Client: The target is the nickel import ATP-binding protein NikE from Rhodospirillum rubrum: MSPLLTARAASKSYRTVSLVGRSPAKTVLSEATVTLSEGETVALLGRSGSGKSTLARLLLGLEKPDHGTIAFRGRPLGGFSRAEWRAFRGAVQMVFQDSLGAVNPRHRVGRIIGEPLRHLTTLDDAGRAARRDALLRQVGLTPEDADKLPQQMSGGQLQRVCIARALAPGPRLLVLDEAVSNLDLMLQIQMIDLLKDLQRQTGMAYLFVTHDLRLVERFCQRVIVLDEGKIVEEAPVTGAQRFEHPASRALQRAILPARPAAASVGDDEGGRRSATR

The starting minibinder is: MAPETEEEFEEKLKEFQEVAEKVAKKIDPKNKKAIAKFERYAEIRRYYVLQLGSDPDDLFDFLDLL

This is the structural model for those sequences.
Amino acid sequence: MSPLLTARAASKSYRTVSLVGRSPAKTVLSEATVTLSEGETVALLGRSGSGKSTLARLLLGLEKPDHGTIAFRGRPLGGFSRAEWRAFRGAVQMVFQDSLGAVNPRHRVGRIIGEPLRHLTTLDDAGRAARRDALLRQVGLTPEDADKLPQQMSGGQLQRVCIARALAPGPRLLVLDEAVSNLDLMLQIQMIDLLKDLQRQTGMAYLFVTHDLRLVERFCQRVIVLDEGKIVEEAPVTGAQRFEHPASRALQRAILPARPAAASVGDDEGGRRSATR
Amino acid sequence: MAPETEEEFEEKLKEFQEVAEKVAKKIDPKNKKAIAKFERYAEIRRYYVLQLGSDPDDLFDFLDLL
Repeated sequence: MSPLLTARAASKSYRTVSLVGRSPAKTVLSEATVTLSEGETVALLGRSGSGKSTLARLLLGLEKPDHGTIAFRGRPLGGFSRAEWRAFRGAVQMVFQDSLGAVNPRHRVGRIIGEPLRHLTTLDDAGRAARRDALLRQVGLTPEDADKLPQQMSGGQLQRVCIARALAPGPRLLVLDEAVSNLDLMLQIQMIDLLKDLQRQTGMAYLFVTHDLRLVERFCQRVIVLDEGKIVEEAPVTGAQRFEHPASRALQRAILPARPAAASVGDDEGGRRSATR
Repeated sequence: MAPETEEEFEEKLKEFQEVAEKVAKKIDPKNKKAIAKFERYAEIRRYYVLQLGSDPDDLFDFLDLL
């Protein structure tokens, strides 16, 4: 199995970039190594601030690592010709958590989905319209939805629009950055089922960036745990996931439902663990 | 147009940052919620400018949402 996308010993520091100011430089990733293969579904699991989004941005080529390399199909990004950049941009796409923030609210759904078609393909108007309609159906919407504004869509519908936009150039990898976290449980399950169906149809790989182990167990084949900018554990996903690294175990306990006092484990007099279930 | 070289990427990023600063100057600096909302919006829009070739000037549309 040849790798699709790799980060090799990637490190990144930067000043916190604000539109109104800067802070001192801070290391966000330290020697992160990730390999993603065709057709895989891989979880990137970690707490807020662990460096997950930074690693995703490096993999997408949005930023250069300070050290290490990013390679697409074995080729470092830094040496790409124009044609290679174009192929890479089409091959690796992203879906954000905040669907409303990911769209221009003045653009109708059809224009939103068509944006990659106008910029990354040579389709004419008729070809773009036909592809747009097919994409809408593929994500469980209708061509009539193309005339709606984002404000006329539910959060789940708008996320389906964002997925359709990401599918437009025919990607080989879709990075899902907390892409279902804002949805209720029923909608999360429906969205994961959609993504599984899309994978069966296309053979796409997924990088599922999340903090929710239960979604990982439902959706992913392999899990990579990121803590404080470092990859601390990598394991196959099992139905009874057991992590060995203390940071991984802490992350697992933090997302489990709270237990009744009589059922608490861990500290003697010290307190309760939150547990989700 | 989506950038196709490292030099075009850096130029597009600079263009995006200049537009983002212009839009931010039109937001009341005491309205911290609007500023934070714009910063999150701009981070996402940066992806579409750099990856899909979206127009950085679309950032001005944020002002209609305030």

Consultant: All structures and binding outcomes here are predicted from models of the complex, not measured.

Client: What does Y48→E do? This tyrosine in binder helix 2 lies against the target's F96, A102 and R165, and hydrogen-bonds to that arginine.

Consultant: It is computed to be unfavorable, so the starting design remains the parent. Glutamate forms a salt bridge with R165, which apparently cannot replace the ring's packing.

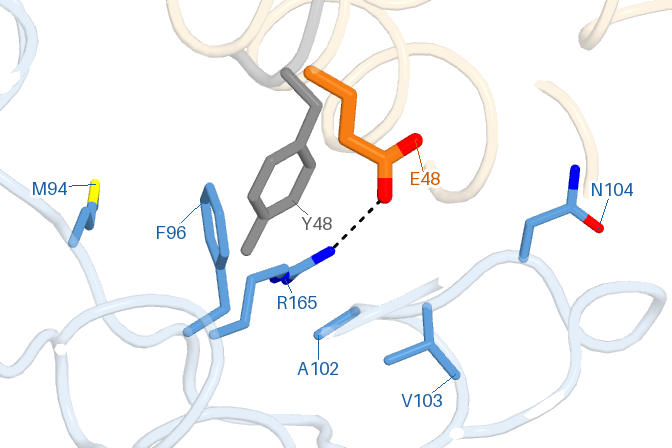
Y48→E near target F96, A102 and R165, with the old side chain gray, the new one orange and target residues blue. In every panel, a dashed line is a polar contact in that particular model; the text counts only contacts that most of the models share.

Client: And L65→Q, in helix 3, where leucine has no stable contact with the target?

Consultant: The mutant is computed to be neutral and is not kept. Glutamine finds no lasting partner either.

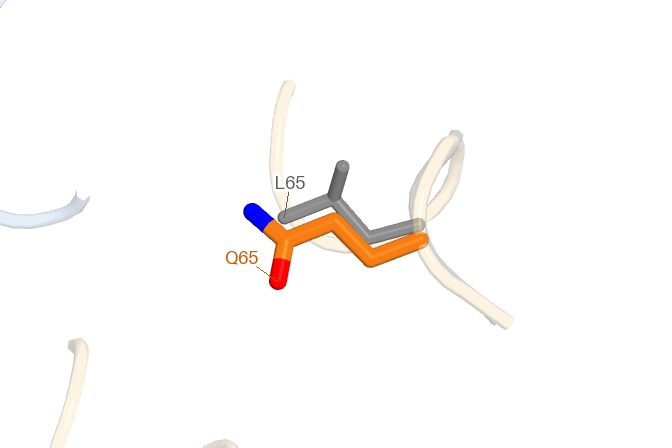
L65→Q, with the old binder overlaid on the new pose and no target residue close enough to show.

Client: E39 in binder helix 2 hydrogen-bonds to target S18. What about E39→T?

Consultant: Predicted binding is essentially unchanged, and the parent stays. Threonine loses the bond, which suggests it contributes little.

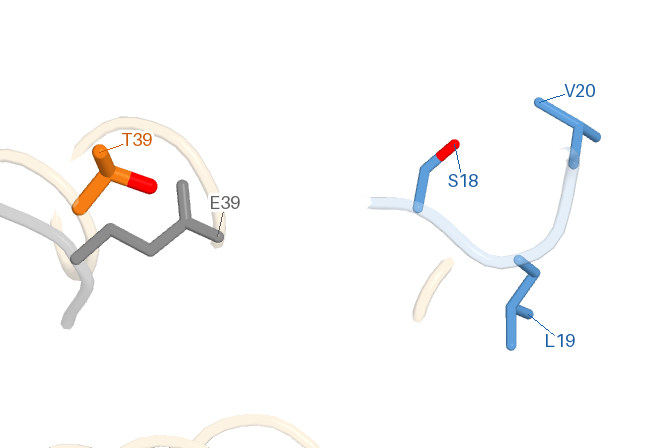
E39→T beside target S18, L19 and V20.

Client: How does A2→V fare? The alanine sits in the binder's opening loop, without a steady target contact.

Consultant: This mutation is computed to be favorable, and the mutant becomes the parent. Valine reaches target R89 and L120, so its larger nonpolar side chain probably helps anchor the loop.

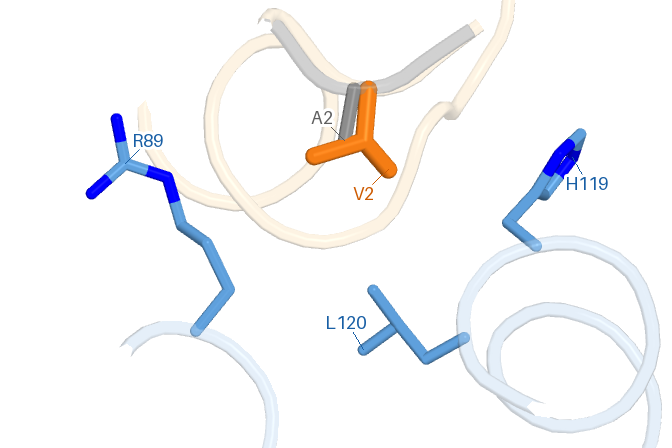
A2→V with target R89, H119 and L120.

Client: F9 in binder helix 1 rests on target L62. What happens with F9→V?

Consultant: The computed effect is unfavorable. Valine only grazes L62, and binder Q51 loses its hydrogen bonds to target L60 and R89. The smaller side chain seems too short for this hydrophobic contact.

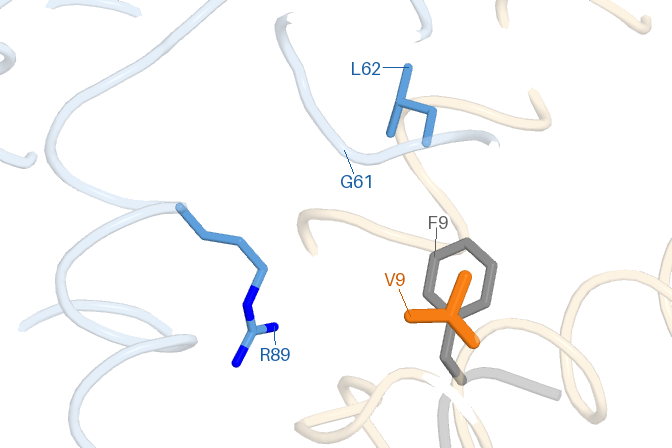
F9→V near target G61, L62 and R89.

Client: What about Y48→D, replacing the ring that meets target F96, A102 and R165?

Consultant: Against the parent, it is computed to be unfavorable. Like glutamate, aspartate pairs with R165 but gives up F96 and A102, again suggesting that covering this surface matters more than matching the charge.

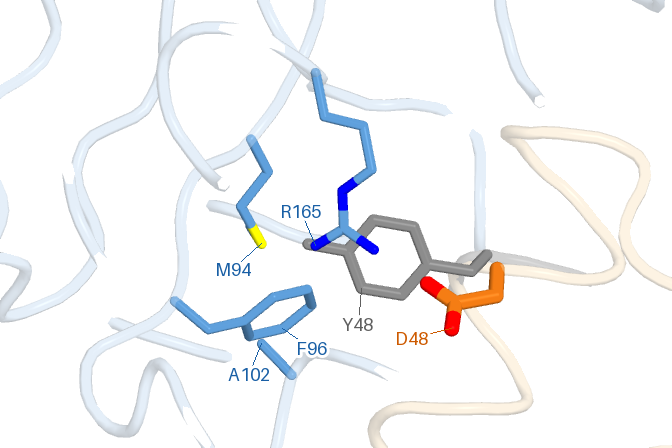
Y48→D among target M94, F96, A102 and R165.

Client: And Y41→N? This helix 2 tyrosine lies over target G101.

Consultant: The prediction is unfavorable. Asparagine only brushes target D98 and G101, and binder R45 shifts its hydrogen bond from the target backbone at A102 to G101. Glycine leaves the backbone exposed, and a broad ring probably covers it better.

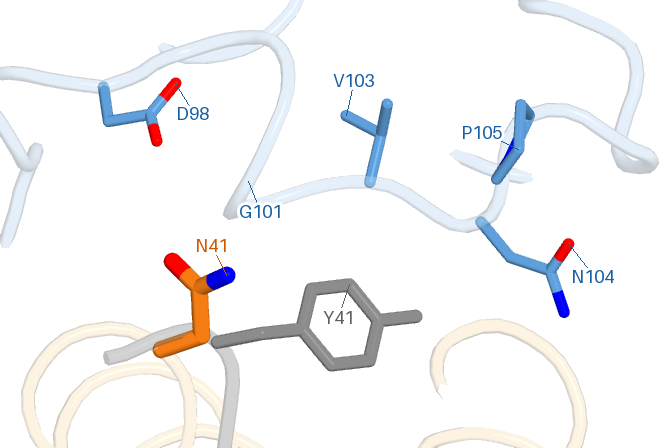
Y41→N near target D98, G101 and V103.

Client: R46, also in binder helix 2, hydrogen-bonds to the backbone of target L62. What does R46→K do?

Consultant: It is computed to be neutral, so the parent keeps arginine. Lysine holds no persistent contact, implying that the bond is dispensable.

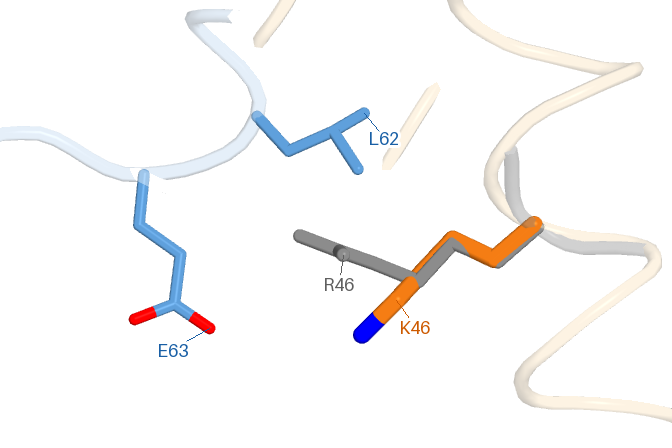
R46→K beside target L62 and E63.

Client: How about Q51→D? This helix 2 glutamine touches target L62 and R89, and hydrogen-bonds to R89 and the L60 backbone.

Consultant: That mutation is computed to be strongly unfavorable. Aspartate gains a salt bridge to R89 and a hydrogen bond to target Q93, but the packing is lost, and binder V2 leaves R89. Placing a charge beside the nonpolar L62 may cost more in lost hydration than the pairing returns.

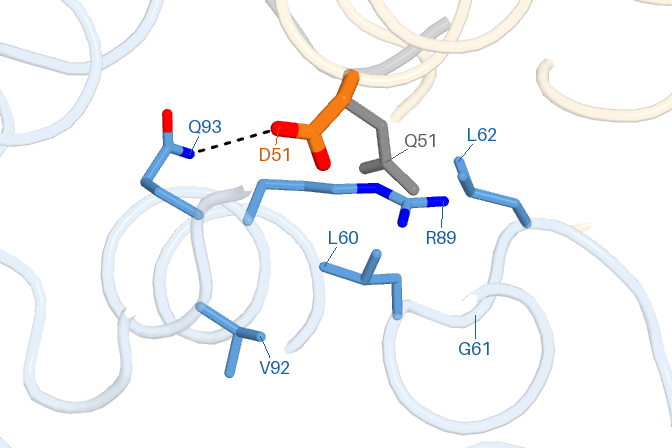
Q51→D with target L60, L62, R89 and Q93.

Client: What if Y48→E is made in the parent carrying V2? The tyrosine still contacts target F96, A102 and R165.

Consultant: It is computed to be unfavorable here too. The R165 salt bridge forms again, and neighboring binder residues gain hydrogen bonds, but the missing ring appears to outweigh both.

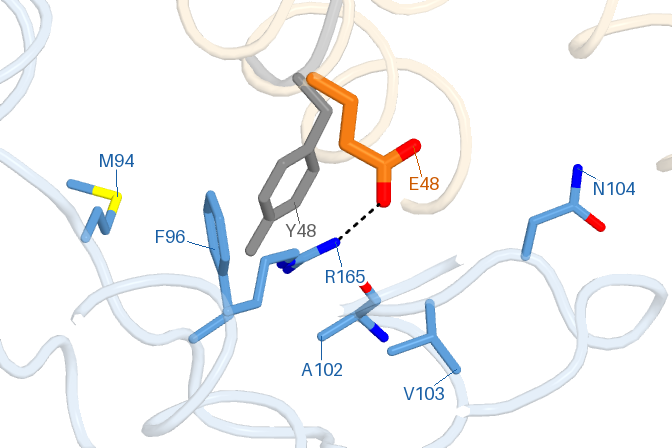
Y48→E near target F96, A102 and R165.

Client: I44 in binder helix 2 sits against target F96, G101 and A102. What comes of I44→M?

Consultant: The computed result is favorable, and M44 joins V2 in the parent. Methionine keeps those contacts and adds target D98, while binder F62 settles onto target G101, V103 and N104. A flexible, unbranched side chain may fit better and let helix 3 engage.

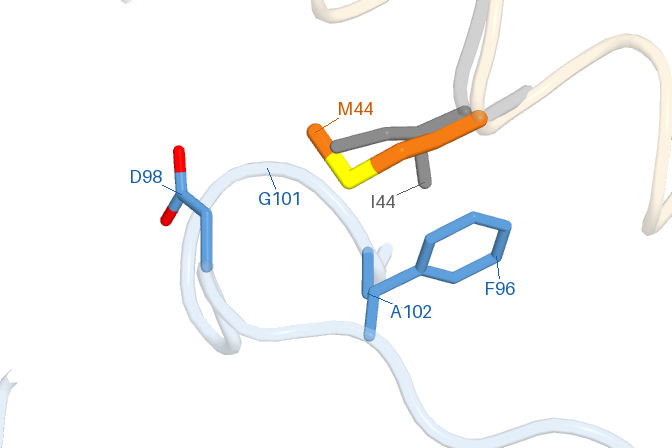
I44→M with target F96, D98, G101 and A102.

Client: And D61→Q in helix 3? The aspartate touches target N104, P105 and R106, with a hydrogen bond to N104 and a salt bridge to R106.

Consultant: This one is computed to be unfavorable. Glutamine still touches P105 and R106 and hydrogen-bonds to the arginine, while binder D58 takes over N104. Losing the charge pair is the likely cost.

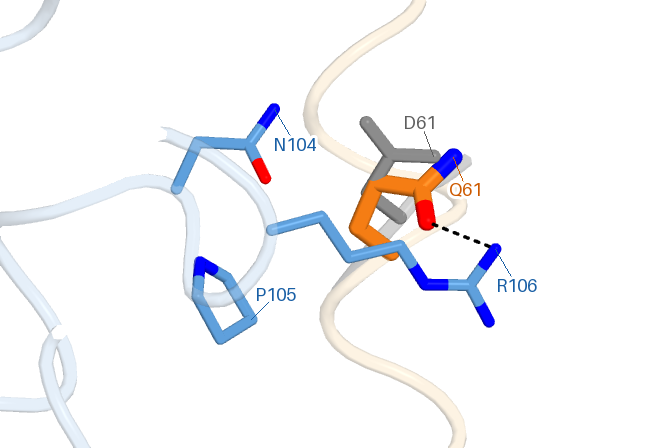
D61→Q beside target N104, P105 and R106.

Client: G53, in the binder loop after helix 2, hydrogen-bonds through its backbone to target H119. What about G53→Q?

Consultant: The mutant is predicted to be highly unfavorable. Glutamine leans on H119 without that bond, binder S54 loses its bond to target E115, and binder V2 leaves target L120. Glycine may permit a turn that glutamine cannot easily adopt.

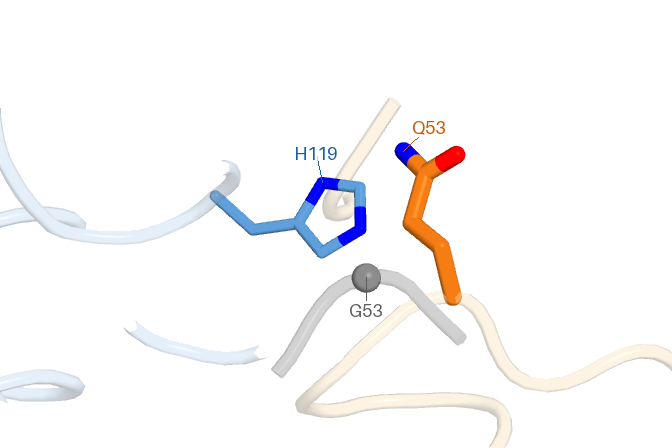
G53→Q next to target H119.

Client: How does Y47→L compare? This helix 2 tyrosine nestles among target L60, L62, M94 and F96, and hydrogen-bonds to the M94 backbone.

Consultant: It is computed to be unfavorable by a wide margin. Leucine retains L62, M94 and F96 but loses L60 and the bond, and binder Q51 disengages from target R89. The site seems to need tyrosine's reach and hydroxyl as well as its hydrophobicity.

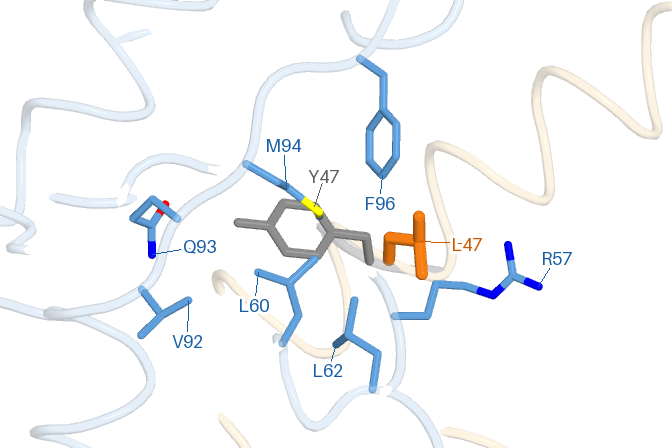
Y47→L among target L60, L62, M94 and F96.

Client: What about Q51→V? In the current parent, the glutamine rests against target R89 and hydrogen-bonds to it.

Consultant: Valine is computed to be favorable and is carried forward. It stays against R89 without the bond, though a few contacts elsewhere lapse, including binder V2 with R89. Taken with the aspartate mutant, this suggests a site that prefers a nonpolar group, perhaps lying along arginine's hydrocarbon stem.

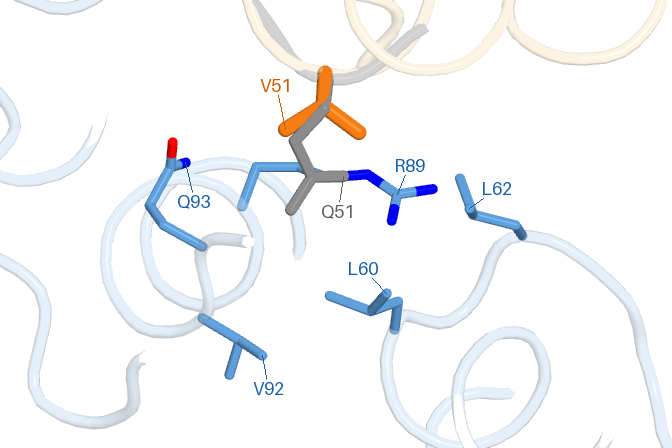
Q51→V near target L62, R89 and V92.

Client: E6 in binder helix 1 forms a salt bridge with target K64. What does E6→D do?

Consultant: The computed effect is strongly unfavorable. Aspartate keeps the salt bridge, so the local contacts do not explain it. Far from the mutation, binder F62 loses target G101, V103 and N104, possibly because the shorter side chain shifts the binder's position.

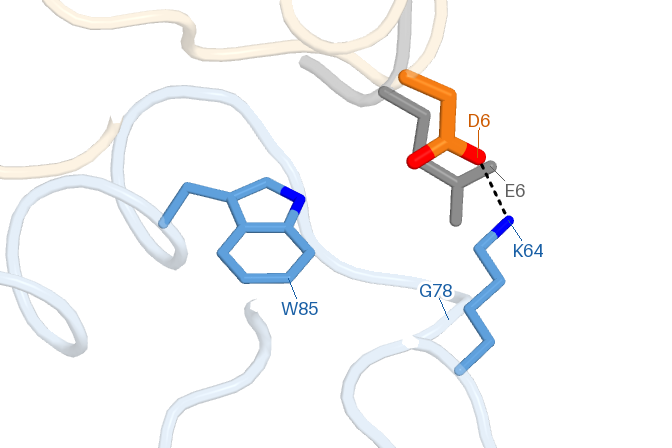
E6→D with target K64, G78 and W85.

Client: And R45→Q? This helix 2 arginine hydrogen-bonds to the backbone of target A102 and lies near the target's positively charged R165.

Consultant: It is computed to be unfavorable, so arginine stays. Glutamine removes the like-charge pairing and bonds to the target backbone at G101 instead, while binder F62 loses target G101, V103 and N104. Arginine may help hold this region in register.

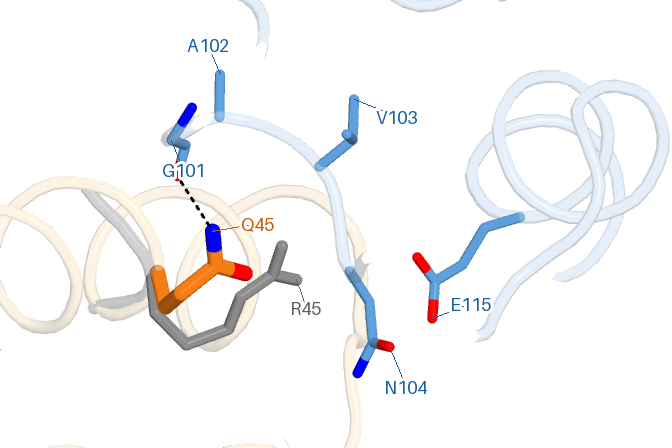
R45→Q near target G101, A102 and V103.

Client: Which design ranks highest overall?

Consultant: The mutant A2→V/I44→M/Q51→V, whose binding is computed to be far more favorable than the starting design's: MVPETEEEFEEKLKEFQEVAEKVAKKIDPKNKKAIAKFERYAEMRRYYVLVLGSDPDDLFDFLDLL

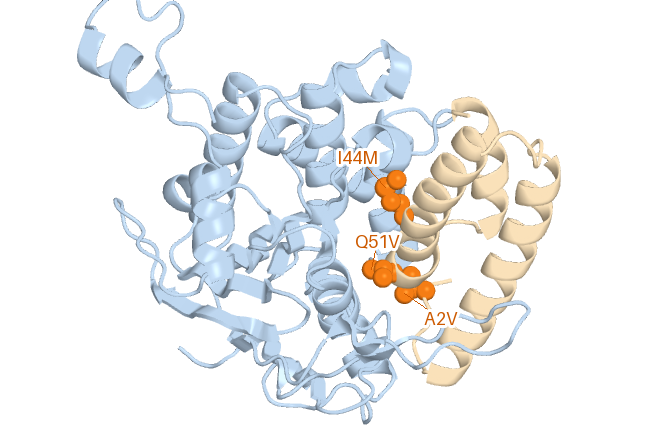
The final complex, with the target pale blue, the binder pale orange and the side chains of A2→V/I44→M/Q51→V as orange spheres.

Client: What does this target want from a binder?

Consultant: The predictions favor an interface centered on aromatic and nonpolar side chains in binder helix 2. Tyrosines at 47 and 48 combine packing around target F96 with hydrogen bonds, a ring at 41 and methionine at 44 cover target G101, and valine at 51 meets target R89. Around that core, they favor valine at binder position 2, phenylalanine at 9, arginine at 45 and glycine at 53, with glutamate at 6 and aspartate at 61 pairing with target K64 and R106. Binder positions 39, 46 and 65 tolerate the mutations tried, although L65 does touch target L100 and P105 in the final design.

They disfavor shrinking the interface aromatics, putting glutamine at 45, 53 or 61, and shortening the acid at 6. Acids at 48 or 51 are also predicted to weaken binding, even though they form salt bridges with the target's arginines.